User: The target is an archaeal cupin domain-containing protein: MKIINMRDLKEVSSSGERGQVIIIDCINEKDIVLGVREIGPNSMAPKRPHHHPLRQAMFVIEGTGFVTNGIERYRFKPGDFIVIDTNEEHYFESEGERVKMIEVRFP

The starting antibody Fv, numbered sequentially along each chain, is: VH: QVQLQQSGAELARPGASVKLSCKATGYTFTSYWMQWVKQRPGQGMEWIGAIDPENGFARYTQKFKGKATLTADKSSSTAFMQLRSLASEDSAVYYCARYKFIGEKSQLDYWGQGTTLTVSS VL: QAVVTQESALTTSPGETVTLTCRSSTGAVTDLHQPNWVQEKPDHLFTGLIGGTSIRIPGVPARFSGSLIGDKAALTITGAQTEDEAIYFCALVINGNLVFGGGTKLTVL

The two are predicted to dock like this:
């Protein structure tokens, strides 16, 4: 049993075309990811270049923005769960403030 | 003034590939998704797919996966569609269209003039 | 396989009000379907008119309006003009896909 504060985890910067994403993983294994994602203001988090057929769920901690697949666009706010099927690719867009989310990926 | 200028008519043989272009002017190319649409006489209009020019992320309808490849070149403000393994049913007019989001709502606001592709046996 | 259905042809006269409809095989058309209306004039001249059900694209004449009527999306031309003779396509978002109707040929005599 462990208790780990996110401040003690490694931060990894991932550059997108329209901004920076900070990645803080507590668990990053073949079939499970648990971590924090921070999207800077006025930014878009690009599709991750991974080929794993994992399901994805996000929980919005702070900030507002949109999730889109290029055809549909849905607003999110703090407290929202965003559930994404393995068969659909999505982008997250931030507005004028930073967005912070928990990401879970699982089979 | 927003303009989408598409490449000229194409004549191709069955089994060949073709790359169609759509040059955008009058707006920030990377700020809007680009849609691609196929129109055949008597068949109406079919959505092929969409591309975000900012990062090259593209999605396709199931029918066009493996048939079409969408790309974008930010330096020339040009979107491209490659069609491969051409057959007679690929003979059509192909359009690019700009896709604007206003909050959660969407608009197909500006269209290219179309590119006629003829696949002859 | 969603099918979007429009009237194949309608005839009107200058000054009359005409309504074009757009229905889905999957059920009632709602704002979530993002109804769009696009005009095609001769030589493949496509112009966006309306998106998000009722939001007129800038520069589109005020005589064009969009709405939901019953289970359908609708494009209403209030006071049709001879220049409105065209083919009108609707497009709906259905299950993450953009689906076009067959188009309505509007004749203005």
């Amino acid at each position: 049993m462990k208790i780990i504060n996110m401040r003690d985890l490694k931060e990894v910067s991932s550059s997108g075309e329209r901004g920076q994403v900070i990645i803080i993983d507590c668990i990053n294994e073949k079939d499970i990811v648990l971590g924090v994602r921070e999207i800077g203001p006025n930014s878009m988090a690009p599709k991750r270049p991974h080929h794993h057929p994992l399901r994805q769920a996000m929980f919005v901690i702070e900030g507002t923005g949109f999730v889109t697949n290029g055809i549909e666009r849905y607003r999110f706010k703090p407290g929202d769960f965003i559930v994404i099927d393995t068969n659909e690719e999505h982008y997250f867009e931030s507005e004028g403030e930073r967005v912070k989310m928990i990401e879970v990926r699982f089979p | 003034q927003v303009q989408l200028q598409q490449s000229g008519a194409e004549l191709a043989r069955p089994g060949a590939s073709v790359k169609l272009s759509c040059k955008a002017t009058g707006y920030t190319f990377t700020s809007y998704w680009m849609q691609w649409v196929k129109q055949r006489p008597g068949q109406g209009m079919e959505w092929i797919g969409a591309i975000d020019p900012e990062n090259g992320f593209a999605r396709y309808t199931q029918k066009f996966k493996g048939k079409a490849t969408l790309t974008a070149d930010k330096s020339s403000s040009t979107a491209f569609m490659q069609l491969r393994s051409l057959a007679s049913e690929d003979s059509a007019v192909y359009y690019c269209a700009r896709y604007k989001f206003i909050g959660e709502k969407s608009q197909l606001d500006y269209w290219g003039q179309g590119t006629t592709l003829t696949v002859s046996s | 396989q969603a099918v979007v259905t429009q009237e194949s042809a309608l005839t009107t006269s200058p000054g009359e009000t005409v309504t074009l409809t757009c229905r889905s095989s999957t059920g009632a058309v709602t704002d979530l379907h993002q109804p769009n209306w696009v005009q095609e004039k001769p030589d493949h001249l496509f112009t966006g008119l309306i998106g998000g059900t009722s939001i007129r694209i800038p520069g589109v004449p005020a005589r064009f309006s969009g709405s939901l009527i019953g289970d359908k999306a609708a494009l209403t031309i209030t006071g049709a003009q001879t220049e409105d003779e065209a083919i009108y396509f609707c497009a709906l978002v259905i299950n993450g896909n953009l689906v076009f109707g067959g188009g309505t040929k509007l004749t203005v005599l």

All structures and binding outcomes here come from computational prediction, not measurement.

Is the candidate with heavy-chain Y99D and light-chain G96F a better binder than the starting design?

Reply: No, it is predicted to be far poorer. Heavy-chain Y99, in CDR-H3, lies against target I71 and hydrogen-bonds to its backbone, while light-chain G96 grazes target N69, I71 and E72. The candidate has no reliable pose. A charge beside hydrophobic I71 or crowding from the new ring could be responsible.

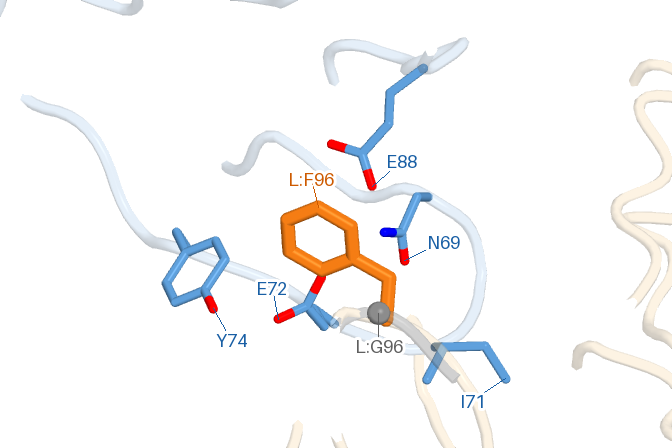
Light-chain G96F, overlaid on the earlier pose near target N69, I71 and E72, with the old side chain gray, the new one orange and target residues blue. Only one of the repeated predictions is pictured each time, with dashes for its possible hydrogen bonds; only those that persist from model to model count as bonds in the text.

User: Do heavy-chain T30H and light-chain L98W reduce binding?

Reply: Yes, predicted binding drops sharply. Heavy-chain T30 has no lasting target contact, and light-chain L98 just brushes target I71. No dependable pose emerges, but tryptophan may be too large for the space beside I71.

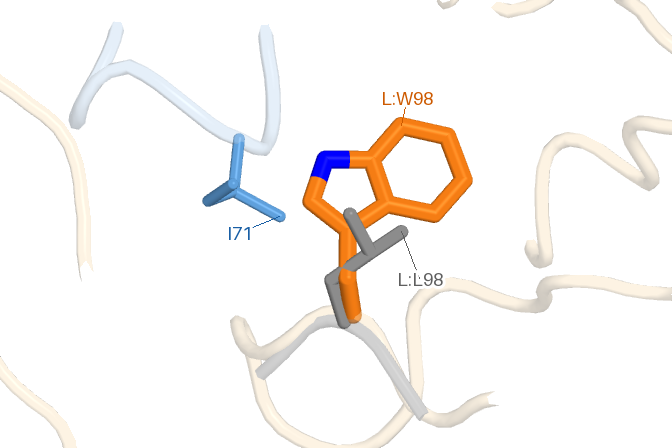
Light-chain L98W, overlaid on the earlier pose near target I71.

User: Does the antibody bind better with heavy-chain W33D and E54G plus light-chain I57V?

Reply: No, it is predicted to bind worse. Heavy-chain W33 covers target N69 and G70, heavy-chain E54 sits against target R18 and near the like-charged E17, and light-chain I57 has no steady contact. The new pose is uncertain, though swapping a large ring for a charge at the interface could be costly.

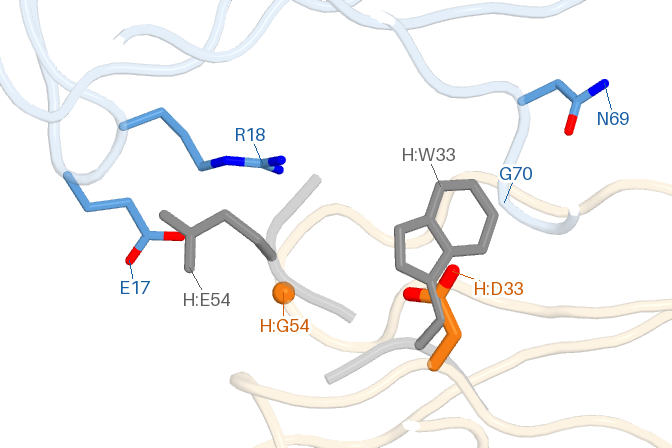
Heavy-chain W33D and E54G near target E17, R18, N69 and G70.

User: Would the heavy-chain S106A candidate bind more weakly or more strongly?

Reply: More strongly, the prediction says, so it becomes the incumbent. Neither serine nor alanine at this CDR-H3 position holds a contact with the target. Heavy-chain E104 gains packing on target R73, while heavy-chain K74 loses its salt bridge to target E17. The contacts leave the gain unclear, and it may reflect a change in loop shape.

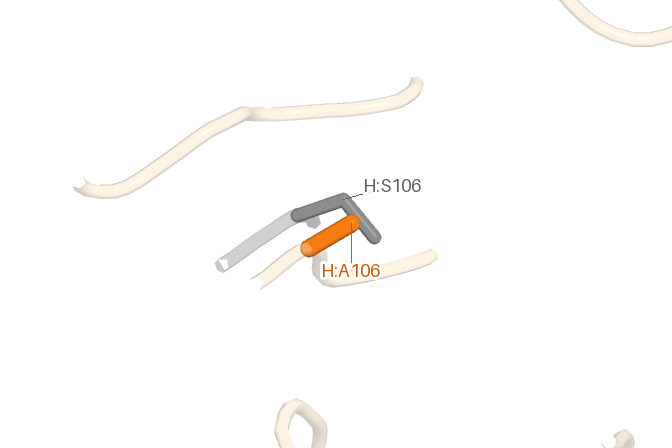
Heavy-chain S106A, with no target residue near enough to draw.

User: Are heavy-chain W33V and A58D a gain or a loss?

Reply: A predicted gain, and both carry forward. In the incumbent, W33 lies against target N69, G70 and Y91, whereas valine only skims the last two. Position 58 goes from no steady contact to grazing target E89. Heavy-chain A50 now meets target G70 as heavy-chain Y99 and F101 leave it, suggesting the surfaces settle differently. The tryptophan is evidently dispensable.

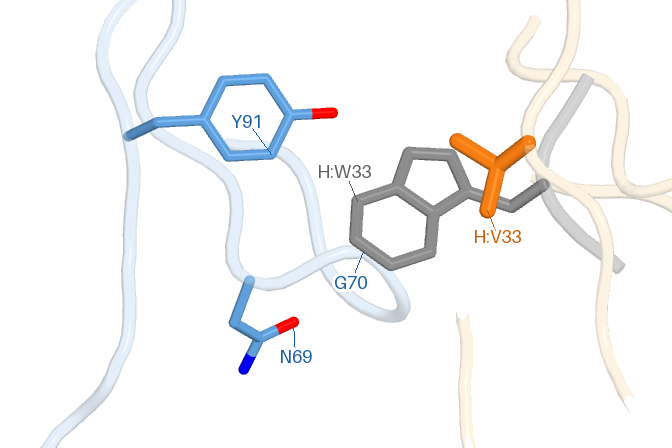
Heavy-chain W33V near target N69, G70 and Y91.

User: How would a candidate with heavy-chain D58A and light-chain I57V fare against the incumbent?

Reply: It is predicted to be on par, so the incumbent stays. Either residue at heavy-chain 58 only grazes target E89, and light-chain 57 remains out of contact. Since undoing A58D has no apparent cost, W33V probably accounts for the previous gain.

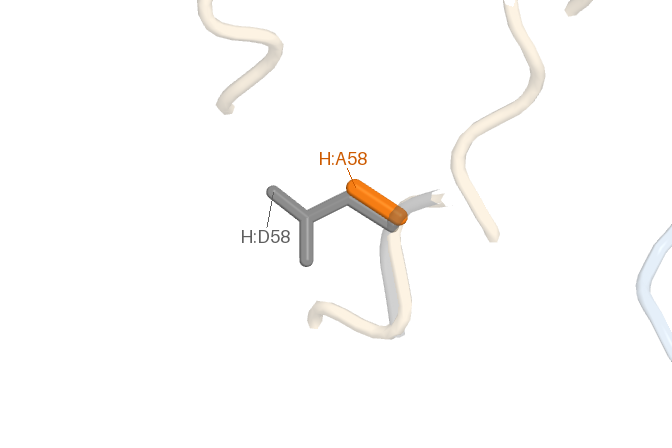
Heavy-chain D58A, with no target residue near enough to draw.

User: Do heavy-chain F57Y and Y99K make a better binder?

Reply: No, a much poorer one in the prediction. F57, in CDR-H2, rests against target N69, E89, H90 and Y91, and Y99 holds target I71. The candidate finds no reliable pose. Lysine again puts a charge by I71, although the added hydroxyl at 57 could also interfere.

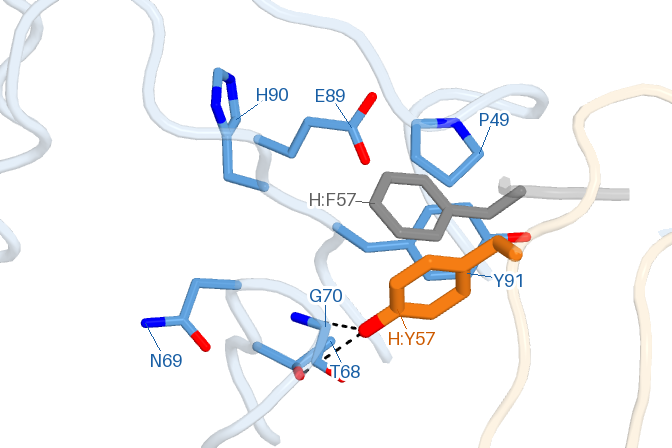
Heavy-chain F57Y near target N69, E89, H90 and Y91.

User: Do heavy-chain D52M and E54Y reduce binding?

Reply: No, they increase predicted binding, and both join the incumbent. D52 hydrogen-bonds to target Y91 but sits near the like-charged target E93, whereas methionine packs against target M44 and Y91. E54 touches target M44, and tyrosine extends that contact to G19 and S43, hydrogen-bonding to the serine. Heavy-chain N55 also gains a bond to the target A45 backbone. This partly hydrophobic patch seems to suit neutral side chains better than acids.

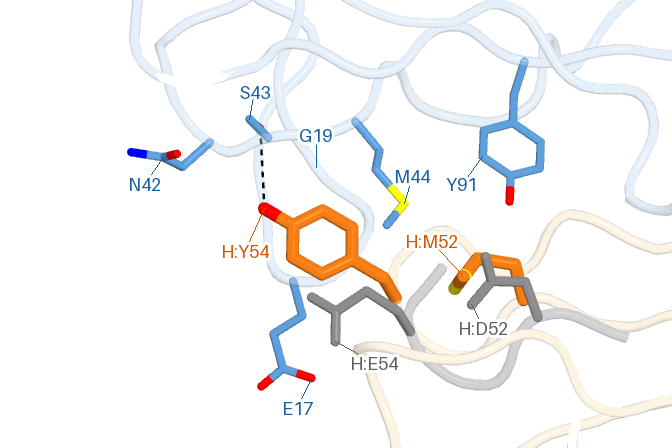
Heavy-chain D52M and E54Y near target G19, S43, M44 and Y91.

User: Is binding better with heavy-chain Y99A and light-chain G96P?

Reply: No, it is expected to be far worse, and no credible pose forms. Alanine cannot supply the ring and hydroxyl that Y99 presents to target I71. Proline may also distort CDR-L3 where glycine skirts target N69, I71 and E72.

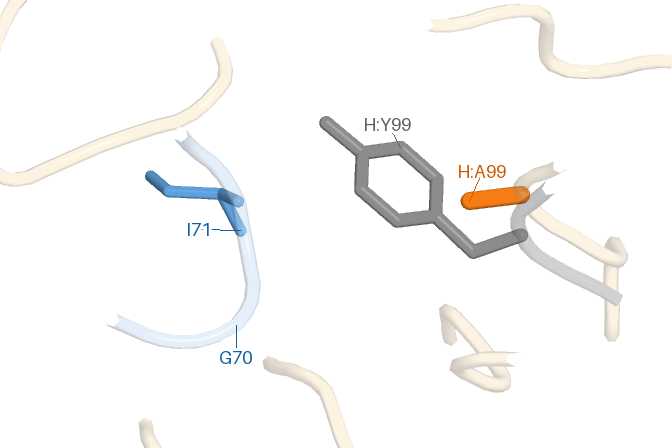
Heavy-chain Y99A near target G70 and I71.

User: Would heavy-chain M52I and Y99W make binding weaker or stronger?

Reply: Much weaker, by prediction. Tryptophan keeps the packing and backbone bond at target I71, while isoleucine keeps target Y91 but trades M44 for G70. Elsewhere, hydrogen bonds vanish from heavy-chain Q35 to target G70, heavy-chain Y54 to target S43, and heavy-chain N55 to target A45. The larger ring or the branched side chain may shift the fit.

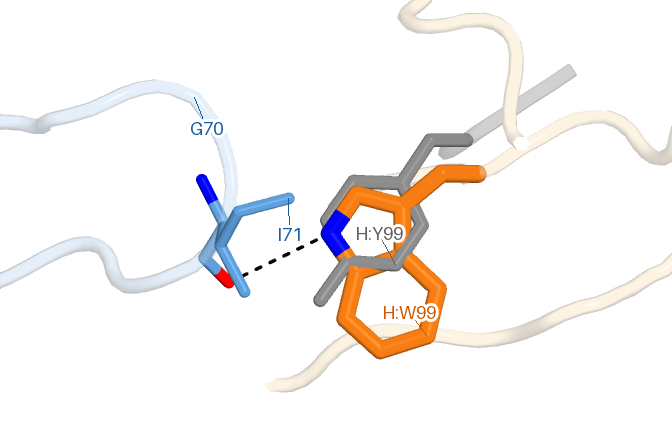
Heavy-chain Y99W near target G70 and I71.

User: Are heavy-chain F57W, D58G and G103R a gain or a loss?

Reply: A large predicted loss. Tryptophan reaches target P49 but gives up H90, and glycine removes the salt bridge that D58 by now makes with target K47. Arginine keeps position 103's backbone bond to target R73 but brings a like charge near target R75. The heavy-chain Q35 and Y54 hydrogen bonds also go, and no single cause stands out.

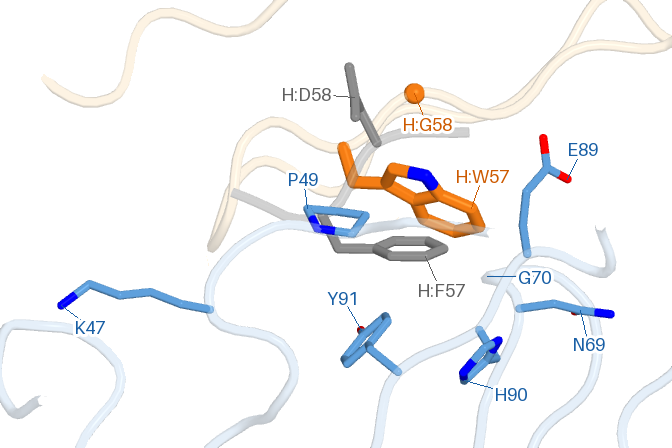
Heavy-chain F57W and D58G near target K47, P49, E89, H90 and Y91.

User: How would heavy-chain Y32H and G56F with light-chain G96A fare?

Reply: Better than the incumbent, the prediction indicates, so all three are kept. Heavy-chain G56 hardly reaches target R18, whereas phenylalanine lies against both E17 and R18, whose long side chains offer a ring some surface. Heavy-chain 32 stays out of contact, and light-chain A96 grazes target N69, I71 and E72 as glycine does. G56F is the most visible change, but it is not tested alone.

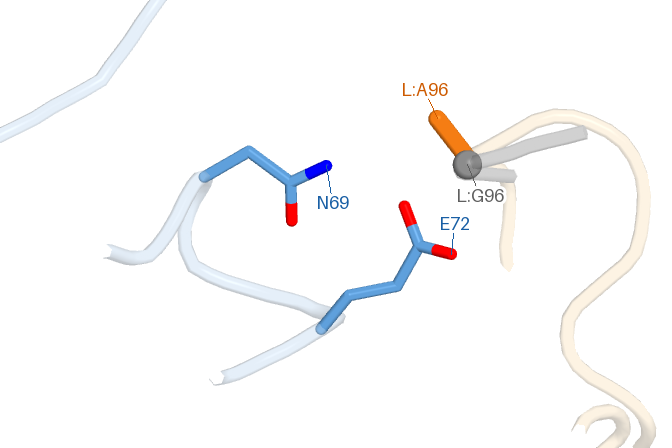
Light-chain G96A near target N69 and E72.

User: Is the candidate with heavy-chain Y54A, F101Y and G103F a better binder?

Reply: No, it is predicted to be poorer. Alanine keeps target M44 but loses S43. F101 lies along target I71, E72 and R73, while tyrosine keeps the R73 packing and hydrogen-bonds to target T68 and the G70 and I71 backbone. Position 103 retains its backbone bond to R73. The new bonds apparently do not make up for the lost contacts.

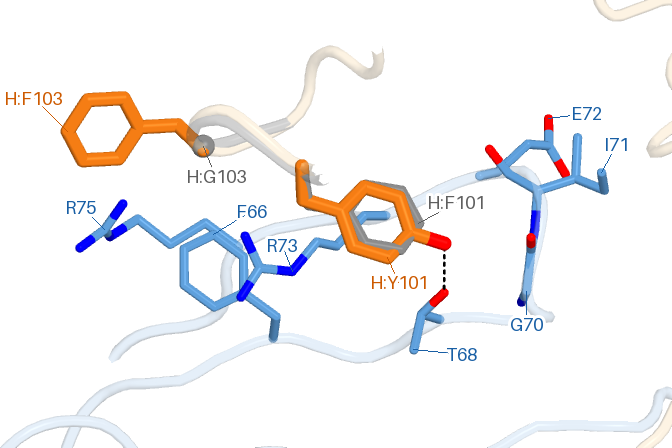
Heavy-chain F101Y and G103F near target T68, G70, I71 and R73.

User: Do heavy-chain R59W and light-chain A96N reduce binding?

Reply: Yes, predicted binding falls. Heavy-chain R59 touches target N69 and E89 and hydrogen-bonds to the N69 backbone, but tryptophan keeps only E89. Light-chain 96 goes from glancing contact to a hydrogen bond with target E72, while light-chain L98 loses target I71. Letting go of N69 and I71 may outweigh the new bond.

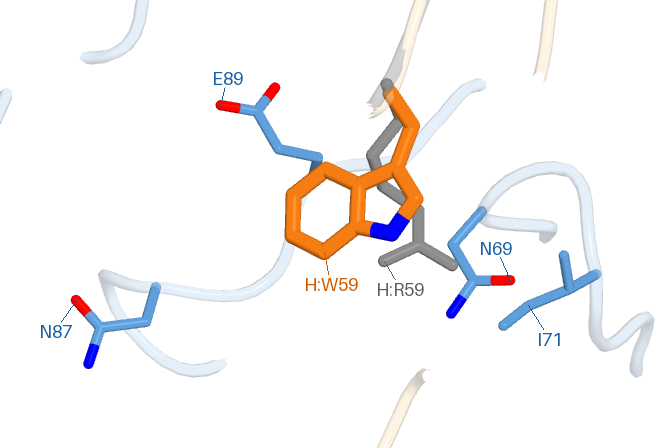
Heavy-chain R59W near target N69, I71 and E89.

User: Does the antibody bind better with heavy-chain F57N and light-chain V93L?

Reply: No, far worse in the prediction. Heavy-chain F57 spans target K47, N69, E89, H90 and Y91, and the smaller, polar asparagine keeps only K47 and Y91. Light-chain L93 touches target I71 and E72 as valine does. The heavy-chain Q35 bond to target G70 and Y54 bond to target S43 disappear. Losing the ring is a plausible cause, though leucine's extra bulk may contribute.

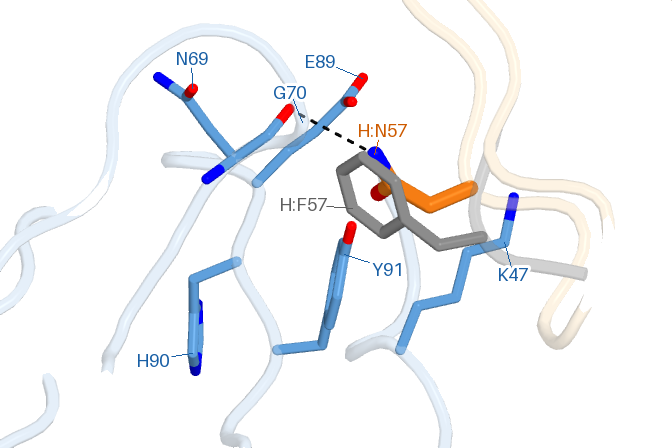
Heavy-chain F57N near target K47, N69, E89, H90 and Y91.

User: Would heavy-chain R59G, Y99I and G103R give weaker or stronger binding?

Reply: Weaker, as modelled. Glycine abandons target N69 and scarcely reaches E89. Isoleucine still packs against target I71 but cannot hydrogen-bond to its backbone, while position 103 keeps its bond to target R73. Heavy-chain Y54 also leaves target S43. The missing hydrogen bonds could explain the drop.

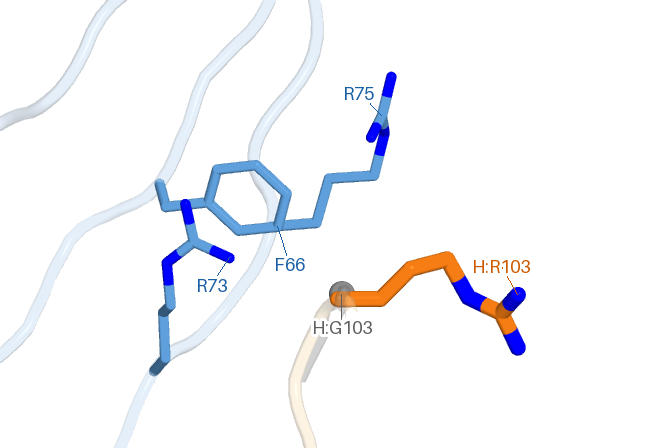
Heavy-chain G103R near target F66, R73 and R75.

User: Is heavy-chain F57M a gain or a loss?

Reply: A predicted loss. Methionine touches the same target residues as phenylalanine, namely K47, N69, E89, H90 and Y91. However, heavy-chain Y54 moves from target S43 toward E17 and R18, and heavy-chain F56 loses target R18. The flat, rigid ring may position CDR-H2 in a way that a flexible side chain cannot.

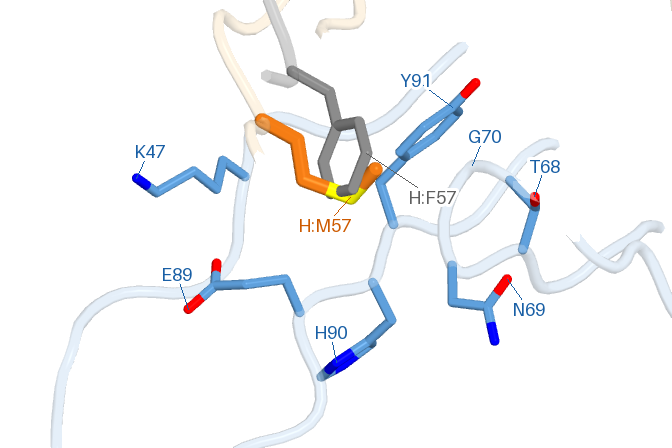
Heavy-chain F57M near target K47, N69, E89, H90 and Y91.

User: Which design is best overall?

Reply: The incumbent, carrying heavy-chain Y32H, W33V, D52M, E54Y, G56F, A58D and S106A with light-chain G96A. It has a confidently modelled interface and is predicted to bind far better than the start.

Its sequence is: VH: QVQLQQSGAELARPGASVKLSCKATGYTFTSHVMQWVKQRPGQGMEWIGAIMPYNFFDRYTQKFKGKATLTADKSSSTAFMQLRSLASEDSAVYYCARYKFIGEKAQLDYWGQGTTLTVSS VL: QAVVTQESALTTSPGETVTLTCRSSTGAVTDLHQPNWVQEKPDHLFTGLIGGTSIRIPGVPARFSGSLIGDKAALTITGAQTEDEAIYFCALVINANLVFGGGTKLTVL

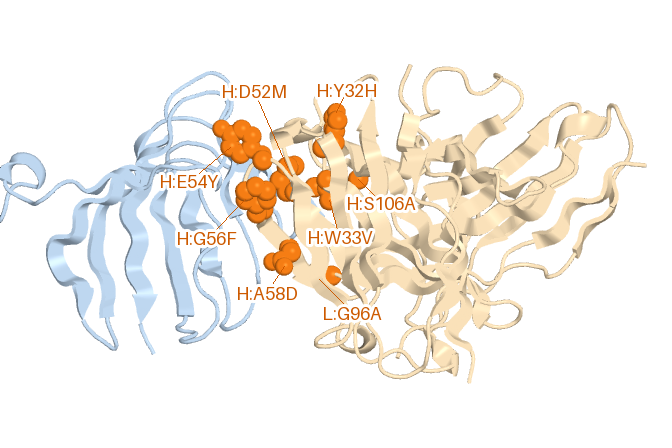
The whole final complex, with the target pale blue, the antibody pale orange and side chains that differ from the start as orange spheres.

User: What does this target want from a binder?

Reply: The predictions favor a close fit around the target's N69–I71 loop. Heavy-chain R59, Q35 and Y99 hydrogen-bond to the backbone of N69, G70 and I71 respectively, while heavy-chain W47, Y99 and F101 and light-chain V93 and L98 surround I71. Along the adjoining target strand, heavy-chain G103 and E104 bond to the backbone of R73 and R75.

In CDR-H2, they favor phenylalanine at heavy-chain 57 against target E89–Y91, methionine at 52 against target M44 and Y91, tyrosine at 54 bonding to target S43, and a ring at 56 against target E17 and R18. Heavy-chain D58 pairs with target K47, though its value is unproven. Valine suffices at heavy-chain 33, and alanine is preferred to serine at heavy-chain 106.

The predictions argue against replacing heavy-chain F57, R59 or Y99, putting charge or extra bulk beside target I71, and restoring acids at both heavy-chain 52 and 54. Of these warnings, only F57M rests on a lone mutation, so the others are inferences from combined changes.